Mutating a minibinder against a KTSC domain-containing protein

The target is a KTSC domain-containing protein from Gammaproteobacteria, and the sequence used may be a single domain of it.

Target sequence: MTEWVSVSSTAICRIGYDAESMRMYIDFKDSDPVYTFCRVPENVFREFISARSVGRYYHQYIKDRYDC

The binder is a helical miniprotein of 93 residues.

Starting binder sequence: MLTRRHRREIRQIRRRVRPLMRTAEMKRVYREAVRRIAQARTPAQARREFLGFLTFMLDYLHDNAGDQARENARIKRLLRQYFKQVKRVLAQP

Predicted starting complex, target first:
């Protein structure tokens, strides 16, 4: 079951997380379809959705780290 | 695979993006994105690198507007337009 969280960002609409598979999904405003990330610890998802700047968190901590 | 046409047209778009990089942090992120796009082997990789760059810039410009909100809004619109062009270029062989 995937938990979807809408975030306050000019670049990202919402972030989805499936704790059973440890998969994360990012729905970017400027791109279709959603992007999938693998082996994402739940605490990383929680930090991500709570970040002061979700887009900068993505750039610094998410891109290139959890490629499937 | 990225073709010679892809690289030429992406370079042209990159040249239009470069003067929009106003702060040291924007310039640093821009230079990293240029390097990563040049190393990309597939259209999907190149598109993903530009998307990462756009994602940073859209939120950075929003969060750091201060009295520059109008100019930052203009830069955000242009960056979105340039990403649309990148997607169009990369959708063709």
């Amino acid at each position: 079951m995937t938990e979807w969280v809408s975030v306050s960002s000019t670049a990202i609409c919402r972030i989805g997380y499936d704790a059973e598979s440890m998969r994360m999904y990012i729905d970017f405003k400027d791109s279709d379809p959603v992007y999938t990330f693998c082996r994402v610890p739940e605490n990383v998802f929680r930090e991500f959705i709570s970040a002061r700047s979700v887009g900068r968190y993505y750039h610094q901590y998410i891109k290139d780290r959890y490629d499937c | 695979m990225l073709t010679r046409r892809h690289r030429r047209e992406i370079r042209q778009i990159r040249r239009r993006v470069r003067p929009l990089m106003r702060t040291a942090e924007m310039k640093r992120v821009y230079r990293e994105a240029v390097r990563r796009i040049a190393q990309a082997r597939t259209p999907a990789q190149a598109r993903r690198e530009f998307l990462g760059f756009l994602t940073f810039m859209l939120d950075y410009l929003h969060d750091n507007a201060g009295d520059q909100a109008r100019e930052n809004a203009r830069i955000k619109r242009l960056l979105r337009q340039y990403f649309k062009q990148v997607k169009r270029v990369l959708a063709q062989p």

The site on the target includes loops at Ser9 to Ile12 and Lys29 to Ser31, the aromatic strand residues Phe28, Tyr35 and Phe37, and a largely helical stretch from Val54 to Asp64. The binder meets it mainly with helix 3, flanked by helices 2 and 4. All structures and binding effects here are computed, not measured. Every mutation is in the binder, and each mutant is built on and compared with the best design so far.

Mutant 1. p.Pro19Gln changes a helix 1 residue with no lasting target contact, and p.Val29Gln changes a helix 2 residue resting against target His59. Together they reduce predicted binding and are dropped. Gln29 hydrogen-bonds to that histidine, while binder Asp63 loses its bond to target Ser53. The polar contact may be a poor exchange for valine's packing, but removing the proline could also matter.

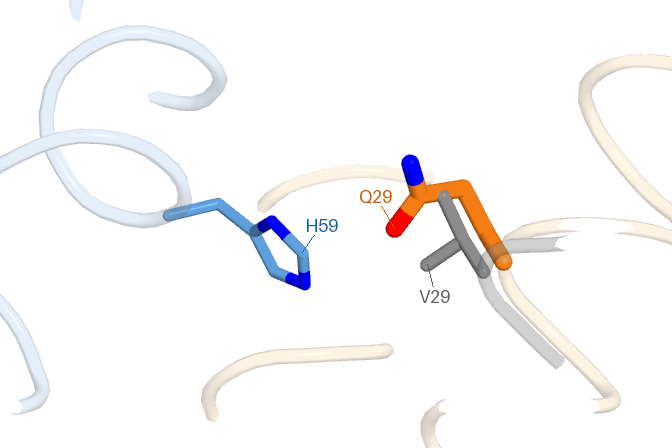
p.Val29Gln beside target His59, with the old side chain in gray, the new one in orange and the target in blue. Each close-up shows one of several predicted models, with close polar atoms joined by dashes; a bond that most other predictions lack is treated as absent in the text.

Mutant 2. p.Gly52Asp adds a side chain in helix 3, where glycine only grazes target Tyr58 and His59. It shifts predicted binding very favorably, giving a new best design so far. Asp52 hydrogen-bonds to target Tyr58 and lies against both that ring and target Lys63, although target Asp64 brings a like charge nearby. Binder Arg48 also gains a bond to the tyrosine, and binder Glu25 pairs with target Arg56. The aspartate probably fills an empty space with a suitable hydrogen-bond acceptor, and replacing glycine may steady the helix.

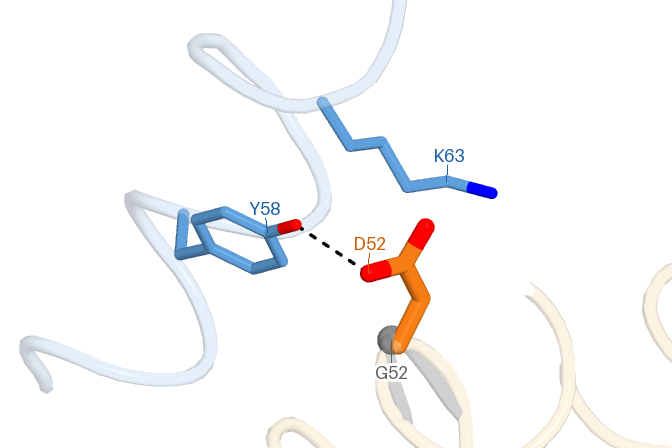
p.Gly52Asp with target Tyr58 and Lys63.

Mutant 3. p.His6Gln alters helix 1 away from the interface, and p.Arg47Glu reverses a helix 3 charge that only brushes target Tyr35. Predicted affinity increases, and both mutations are carried forward. Gln6 makes no steady contact and Glu47 merely skims target Ser31 and Tyr35, so contacts do not explain the gain. Less repulsion within this arginine-rich binder is one possibility.

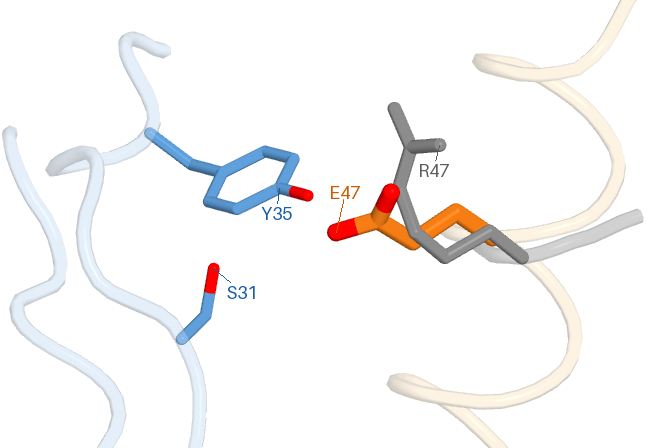
p.Arg47Glu with target Ser31 and Tyr35.

Mutant 4. p.Lys76Met replaces a helix 4 lysine that just reaches target Thr10. The modelled hold on the target is neither tighter nor looser, so the mutant is not kept. Met76 settles against the threonine while binder Leu58 loses its packing there, and one nonpolar contact may simply be replacing another.

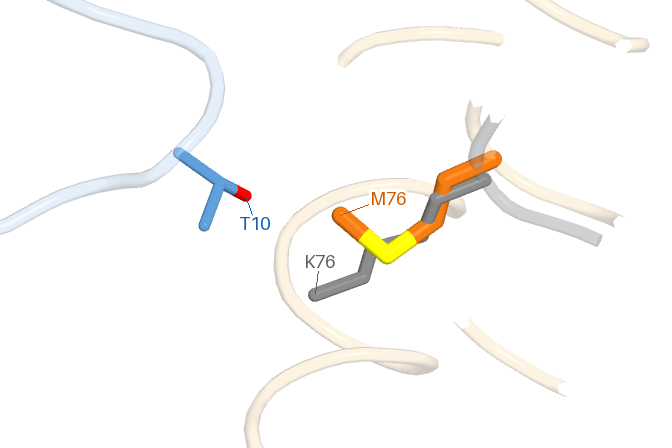
p.Lys76Met with target Thr10.

Mutant 5. p.Phe56Trp enlarges a helix 3 ring lying against target Arg56 and His59, while p.Phe83Leu removes a helix 4 ring beside target Asp30. Predicted binding deteriorates sharply, and the pair is dropped. Both new residues keep the same partners, but binder Glu25 loses its salt bridge to target Arg56, and binder Asp63 leaves target Ser53 for that arginine. The larger ring may disturb this polar network, though the leucine could share the blame.

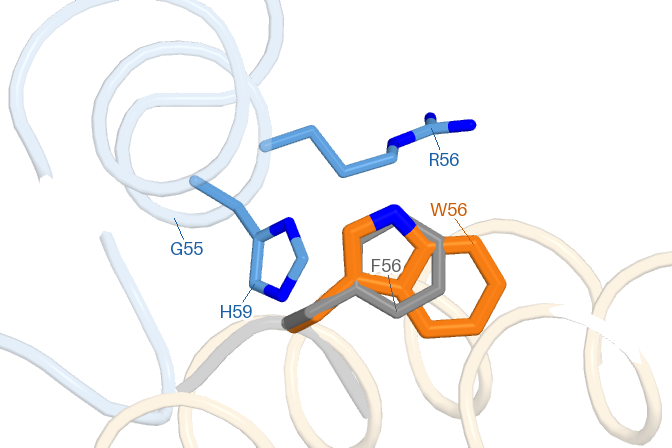
p.Phe56Trp with target Gly55, Arg56 and His59.

Mutant 6. p.Arg14Leu changes a helix 1 residue that stays clear of the target, and p.Lys76Met again replaces the lysine at the edge of target Thr10. Predicted affinity improves, and both join the best design so far. Met76 rests on the threonine, while Leu14 makes no steady contact. Since methionine alone was neutral, the gain seems to need Leu14, by itself or in combination, perhaps through an effect on the binder's fold or charge.

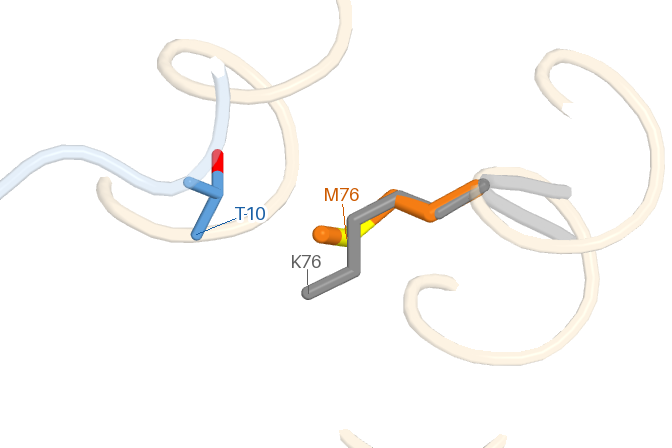
p.Lys76Met, here accompanying p.Arg14Leu, with target Thr10.

Mutant 7. p.Arg48Glu and p.Asp59Glu alter well-connected helix 3 residues. Arg48 lies across target Tyr35 and Phe37, bonds to target Tyr58 and the Lys63 backbone, and pairs with target Asp67. Asp59 hydrogen-bonds to target Ser9, Thr10 and the Gly55 backbone. The computed effect is weaker binding, and neither is kept. Glu48 retains only the tyrosine contact at target position 35, whereas Glu59 still bonds to the target's Ser9 and Thr10 and adds its Ser53. Binder Asp52 and Thr55 both lose target Tyr58. Reversing the charge near target Asp67 is a plausible cause, but the longer acid at 59 may also displace the helix.

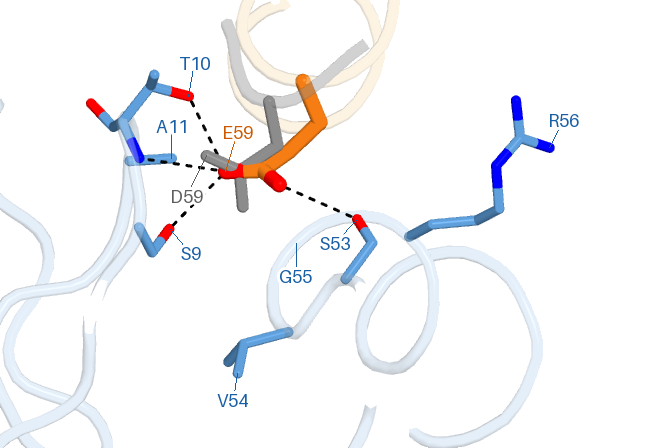
p.Asp59Glu with the target's Ser9 to Ala11 and Ser53 to Arg56 segments.

Mutant 8. p.Glu47Gln neutralizes a residue at the fringe of target Ser31 and Tyr35, and p.Asp59Ser shortens the aspartate bonded to target Ser9, Thr10 and Gly55. The pair leaves predicted binding about where it was and is not adopted. Gln47 stays peripheral, and Ser59 sits against target Gly55 and Arg56 without the old hydrogen bonds. Those bonds may be worth less than they appear, perhaps because burying a carboxylate has its own cost.

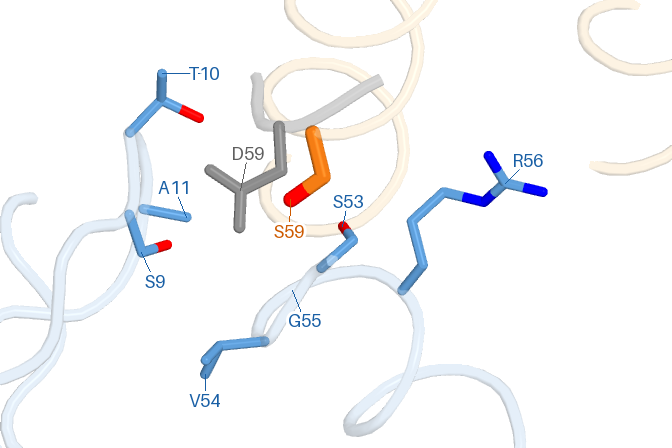
p.Asp59Ser with target residues including Ser9, Thr10, Gly55 and Arg56.

Mutant 9. p.Arg36Met removes a helix 2 charge paired with target Asp64 and close to target Lys63. p.Phe56Leu removes the ring against target Arg56 and His59. Predicted affinity falls steeply, and the mutant is discarded. Met36 has no steady partner, and Leu56 keeps the histidine but loses the arginine. A flat aromatic face suits an arginine side chain, so its loss may be costly, although the vanished salt bridge could contribute.

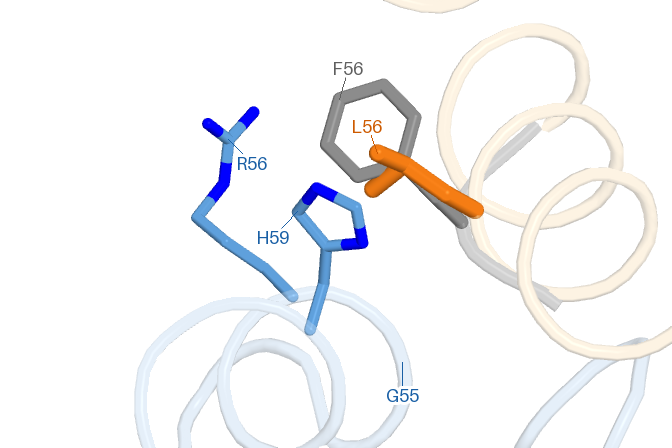
p.Phe56Leu with target Gly55, Arg56 and His59.

Mutant 10. p.Arg48Lys keeps the positive charge of the residue that reaches target Tyr35, Phe37, Tyr58, Lys63 and Asp67. The modelled hold is essentially unchanged, and arginine stays. Lys48 still leans on target Tyr35 and bonds to target Tyr58, but gives up the rest. The salt bridge to target Asp67 therefore looks dispensable when a long, positive side chain remains.

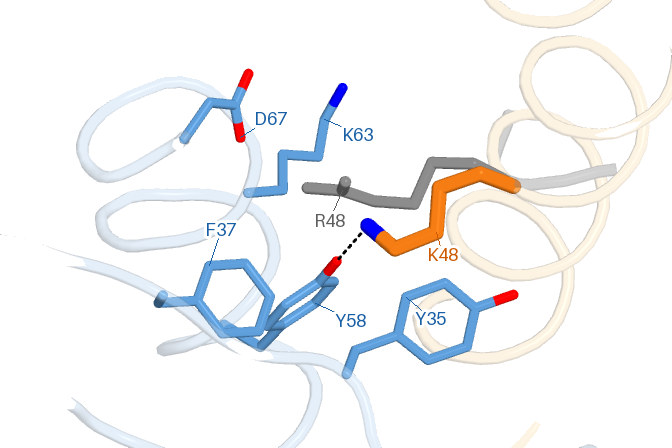
p.Arg48Lys with target Tyr35, Phe37, Tyr58, Lys63 and Asp67.

Mutant 11. p.Asp52Glu lengthens the acid that bonds to target Tyr58 and lies against target Lys63. Predicted binding holds steady, and aspartate is retained. Glu52 reproduces those contacts, although binder Arg48 loses its hydrogen bonds and its contact with target Phe37. Either acid appears able to fill this space.

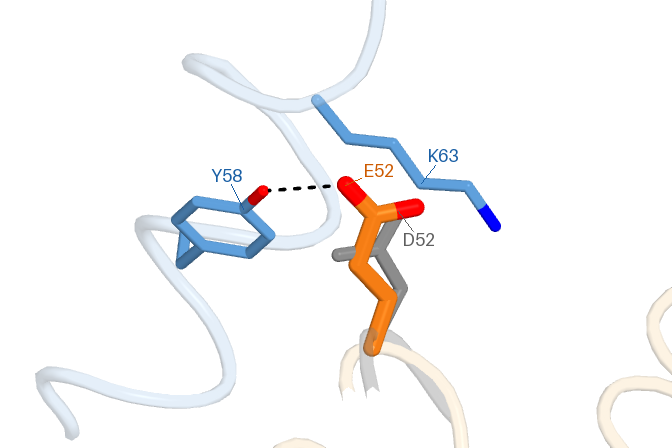
p.Asp52Glu with target Tyr58 and Lys63.

Mutant 12. p.Glu25Lys reverses the helix 2 charge paired with target Arg56. p.Arg80Val shortens a helix 4 residue that forms a salt bridge with target Asp30 and bonds to the target Thr10 backbone. Predicted affinity is much worse, and both are dropped. Lys25 finds no steady partner, Val80 only touches the aspartate, and binder Leu54 loses contact with it. Losing charge pairs on both flanks probably explains the fall, though their shares cannot be separated.

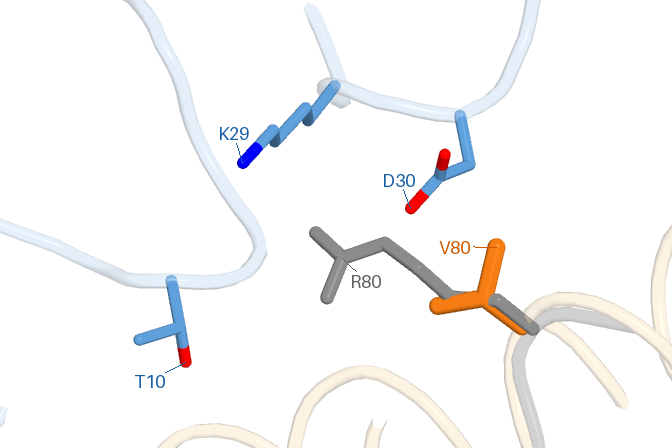
p.Arg80Val with target Thr10, Lys29 and Asp30.

Mutant 13. p.Asp59Tyr puts a large ring in place of the aspartate bonded to target Ser9, Thr10 and Gly55. Computed binding is reduced, so aspartate stays. Tyr59 lies along target Gly55, Arg56 and His59 without those bonds, and binder Thr55 loses target Ile12 and Tyr58. Serine also gave up the bonds without evident harm, so bulk is the likelier problem.

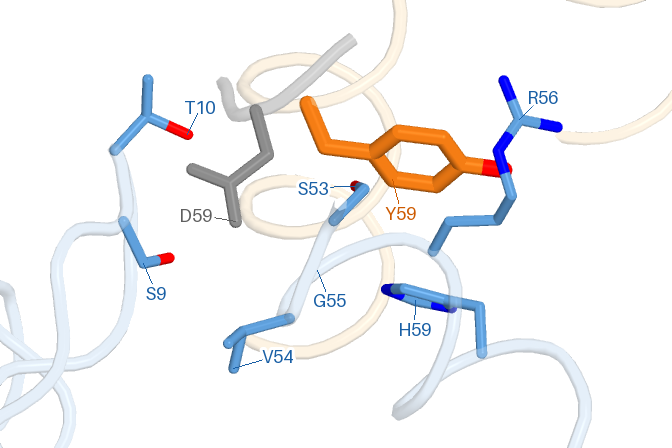
p.Asp59Tyr with target residues including Ser9, Thr10, Gly55, Arg56 and His59.

Mutant 14. p.Arg36Asp reverses the charge that pairs with target Asp64 and sits near target Lys63. It leaves predicted binding much the same and is not carried forward. Asp36 pairs with the lysine and now faces a like charge in the aspartate. With opposite charges adjacent on the target, either sign seems to bring both attraction and repulsion.

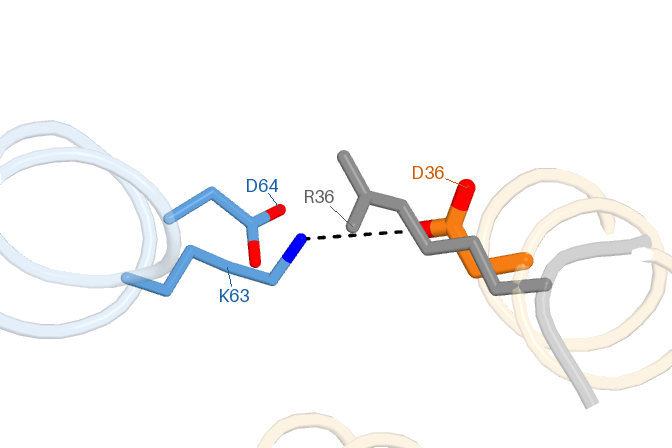
p.Arg36Asp with target Lys63 and Asp64.

Mutant 15. p.Phe83Met swaps the ring against target Asp30 for a flexible chain. Predicted affinity decreases, and phenylalanine stays. Met83 hardly reaches the aspartate, while binder Leu51 gains contact with target Asp30 and Ser31. This single mutation shows that position 83 matters, probably because a broad, nonpolar ring fits against the loop or supports the binder's own packing.

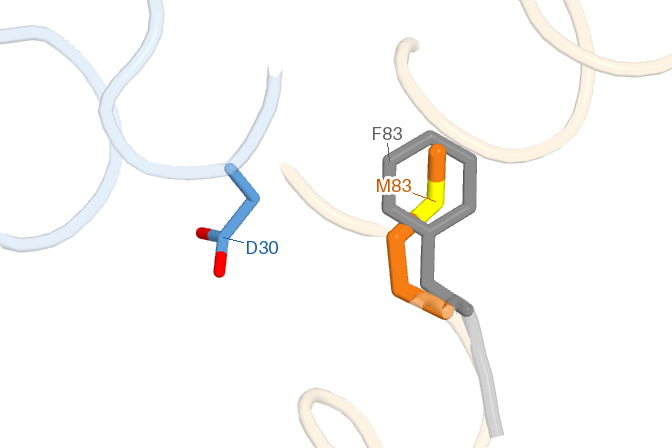
p.Phe83Met with target Asp30.

Mutant 16. p.Glu25Gln neutralizes the partner of target Arg56, and p.Arg48Tyr replaces the arginine spanning target Tyr35, Phe37, Tyr58, Lys63 and Asp67. The modelled hold is far looser, and the pair is discarded. Gln25 makes no steady contact. Tyr48 touches both target tyrosines and bonds to Tyr58, but loses the other partners. Lysine tolerated similar losses at 48, which points toward the missing Glu25 salt bridge, the missing positive charge or the ring's shape.

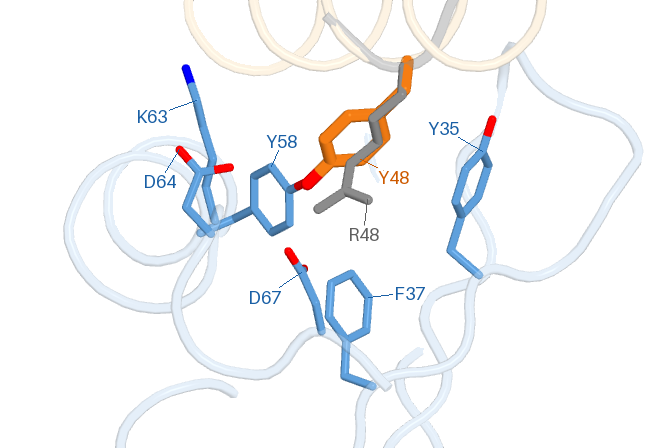
p.Arg48Tyr with target Tyr35, Phe37, Tyr58, Lys63, Asp64 and Asp67.

Mutant 17. p.Arg36Tyr removes the charge beside target Lys63 and Asp64, and p.Asp52Glu again lengthens the acid at target Tyr58 and Lys63. Predicted binding stays level, and neither is adopted. Tyr36 rests against the lysine, while Glu52 keeps its bond to the tyrosine and forms a salt bridge with the lysine, near the like charge of target Asp64. Position 36 again looks permissive, which casts more suspicion on p.Phe56Leu in mutant 9.

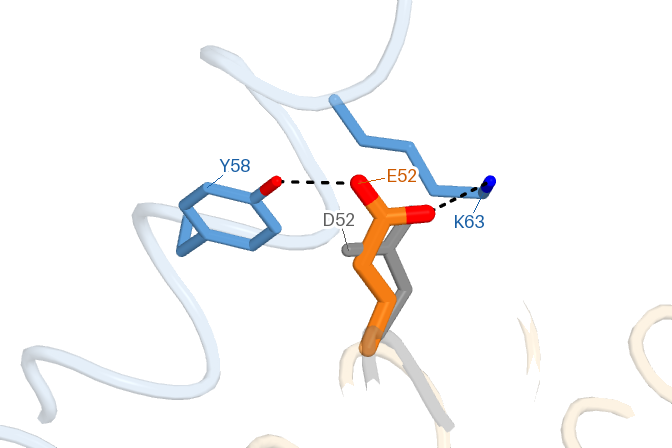
p.Asp52Glu with target Tyr58 and Lys63.

Mutant 18. p.Glu9Gln changes a helix 1 residue without steady target contact, and p.Phe83His puts a smaller, polar ring against target Asp30. Predicted affinity worsens, and both are dropped. Gln9 stays off the interface and His83 keeps the contact, with binder Leu51 again meeting target Asp30 and Ser31. The resemblance to mutant 15 suggests a need for phenylalanine's size and nonpolar surface, although p.Glu9Gln is untested alone.

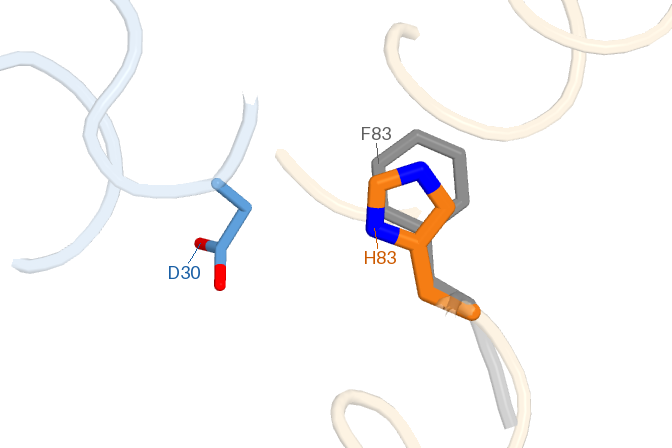
p.Phe83His with target Asp30.

The best design overall is mutant 6, which carries p.His6Gln, p.Arg14Leu, p.Arg47Glu, p.Gly52Asp and p.Lys76Met. It is predicted to bind far better than the start, with a confidently modelled interface.

Final binder sequence: MLTRRQRREIRQILRRVRPLMRTAEMKRVYREAVRRIAQARTPAQAEREFLDFLTFMLDYLHDNAGDQARENARIMRLLRQYFKQVKRVLAQP

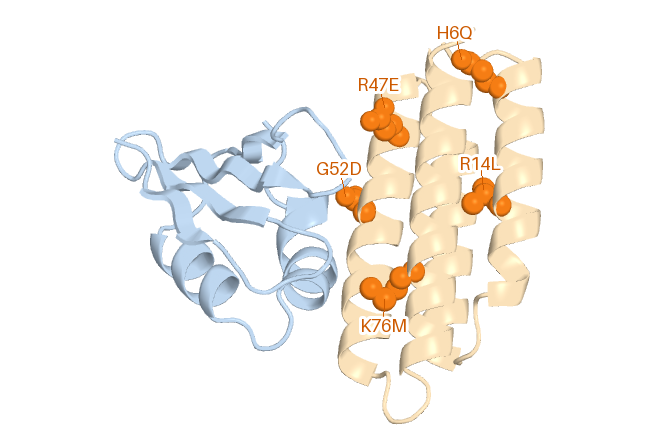
The final complex, with the target in pale blue, the binder in pale orange and the side chains that differ from the start as orange spheres.

The predictions favor a binder whose central helix fits closely along the target, with Leu51 and Thr55 against target Phe28 and its neighbors, although neither position was varied. The clearest gain comes from an acid at binder position 52, aspartate or glutamate, that hydrogen-bonds to target Tyr58 and lies against target Lys63. Binder position 48 does best with arginine or lysine reaching target Tyr35 and Tyr58. Position 59 accepts aspartate and apparently serine, but the predictions argue against a bulky ring there.

They also favor phenylalanine at binder position 83, against target Asp30, and at 56, against target Arg56 and His59. On the flanks, they favor keeping binder Glu25 opposite target Arg56 and binder Arg80 opposite target Asp30. The evidence for 25, 56 and 80 comes only from paired mutations, but every replacement there accompanies a large predicted loss, so reshaping that ring or removing those charges is best avoided. Binder position 36 tolerates either charge or a tyrosine, and 76 takes lysine or methionine. Both paired changes that improve predicted binding remove an arginine with little or no target contact, so the binder's outer surface also deserves attention.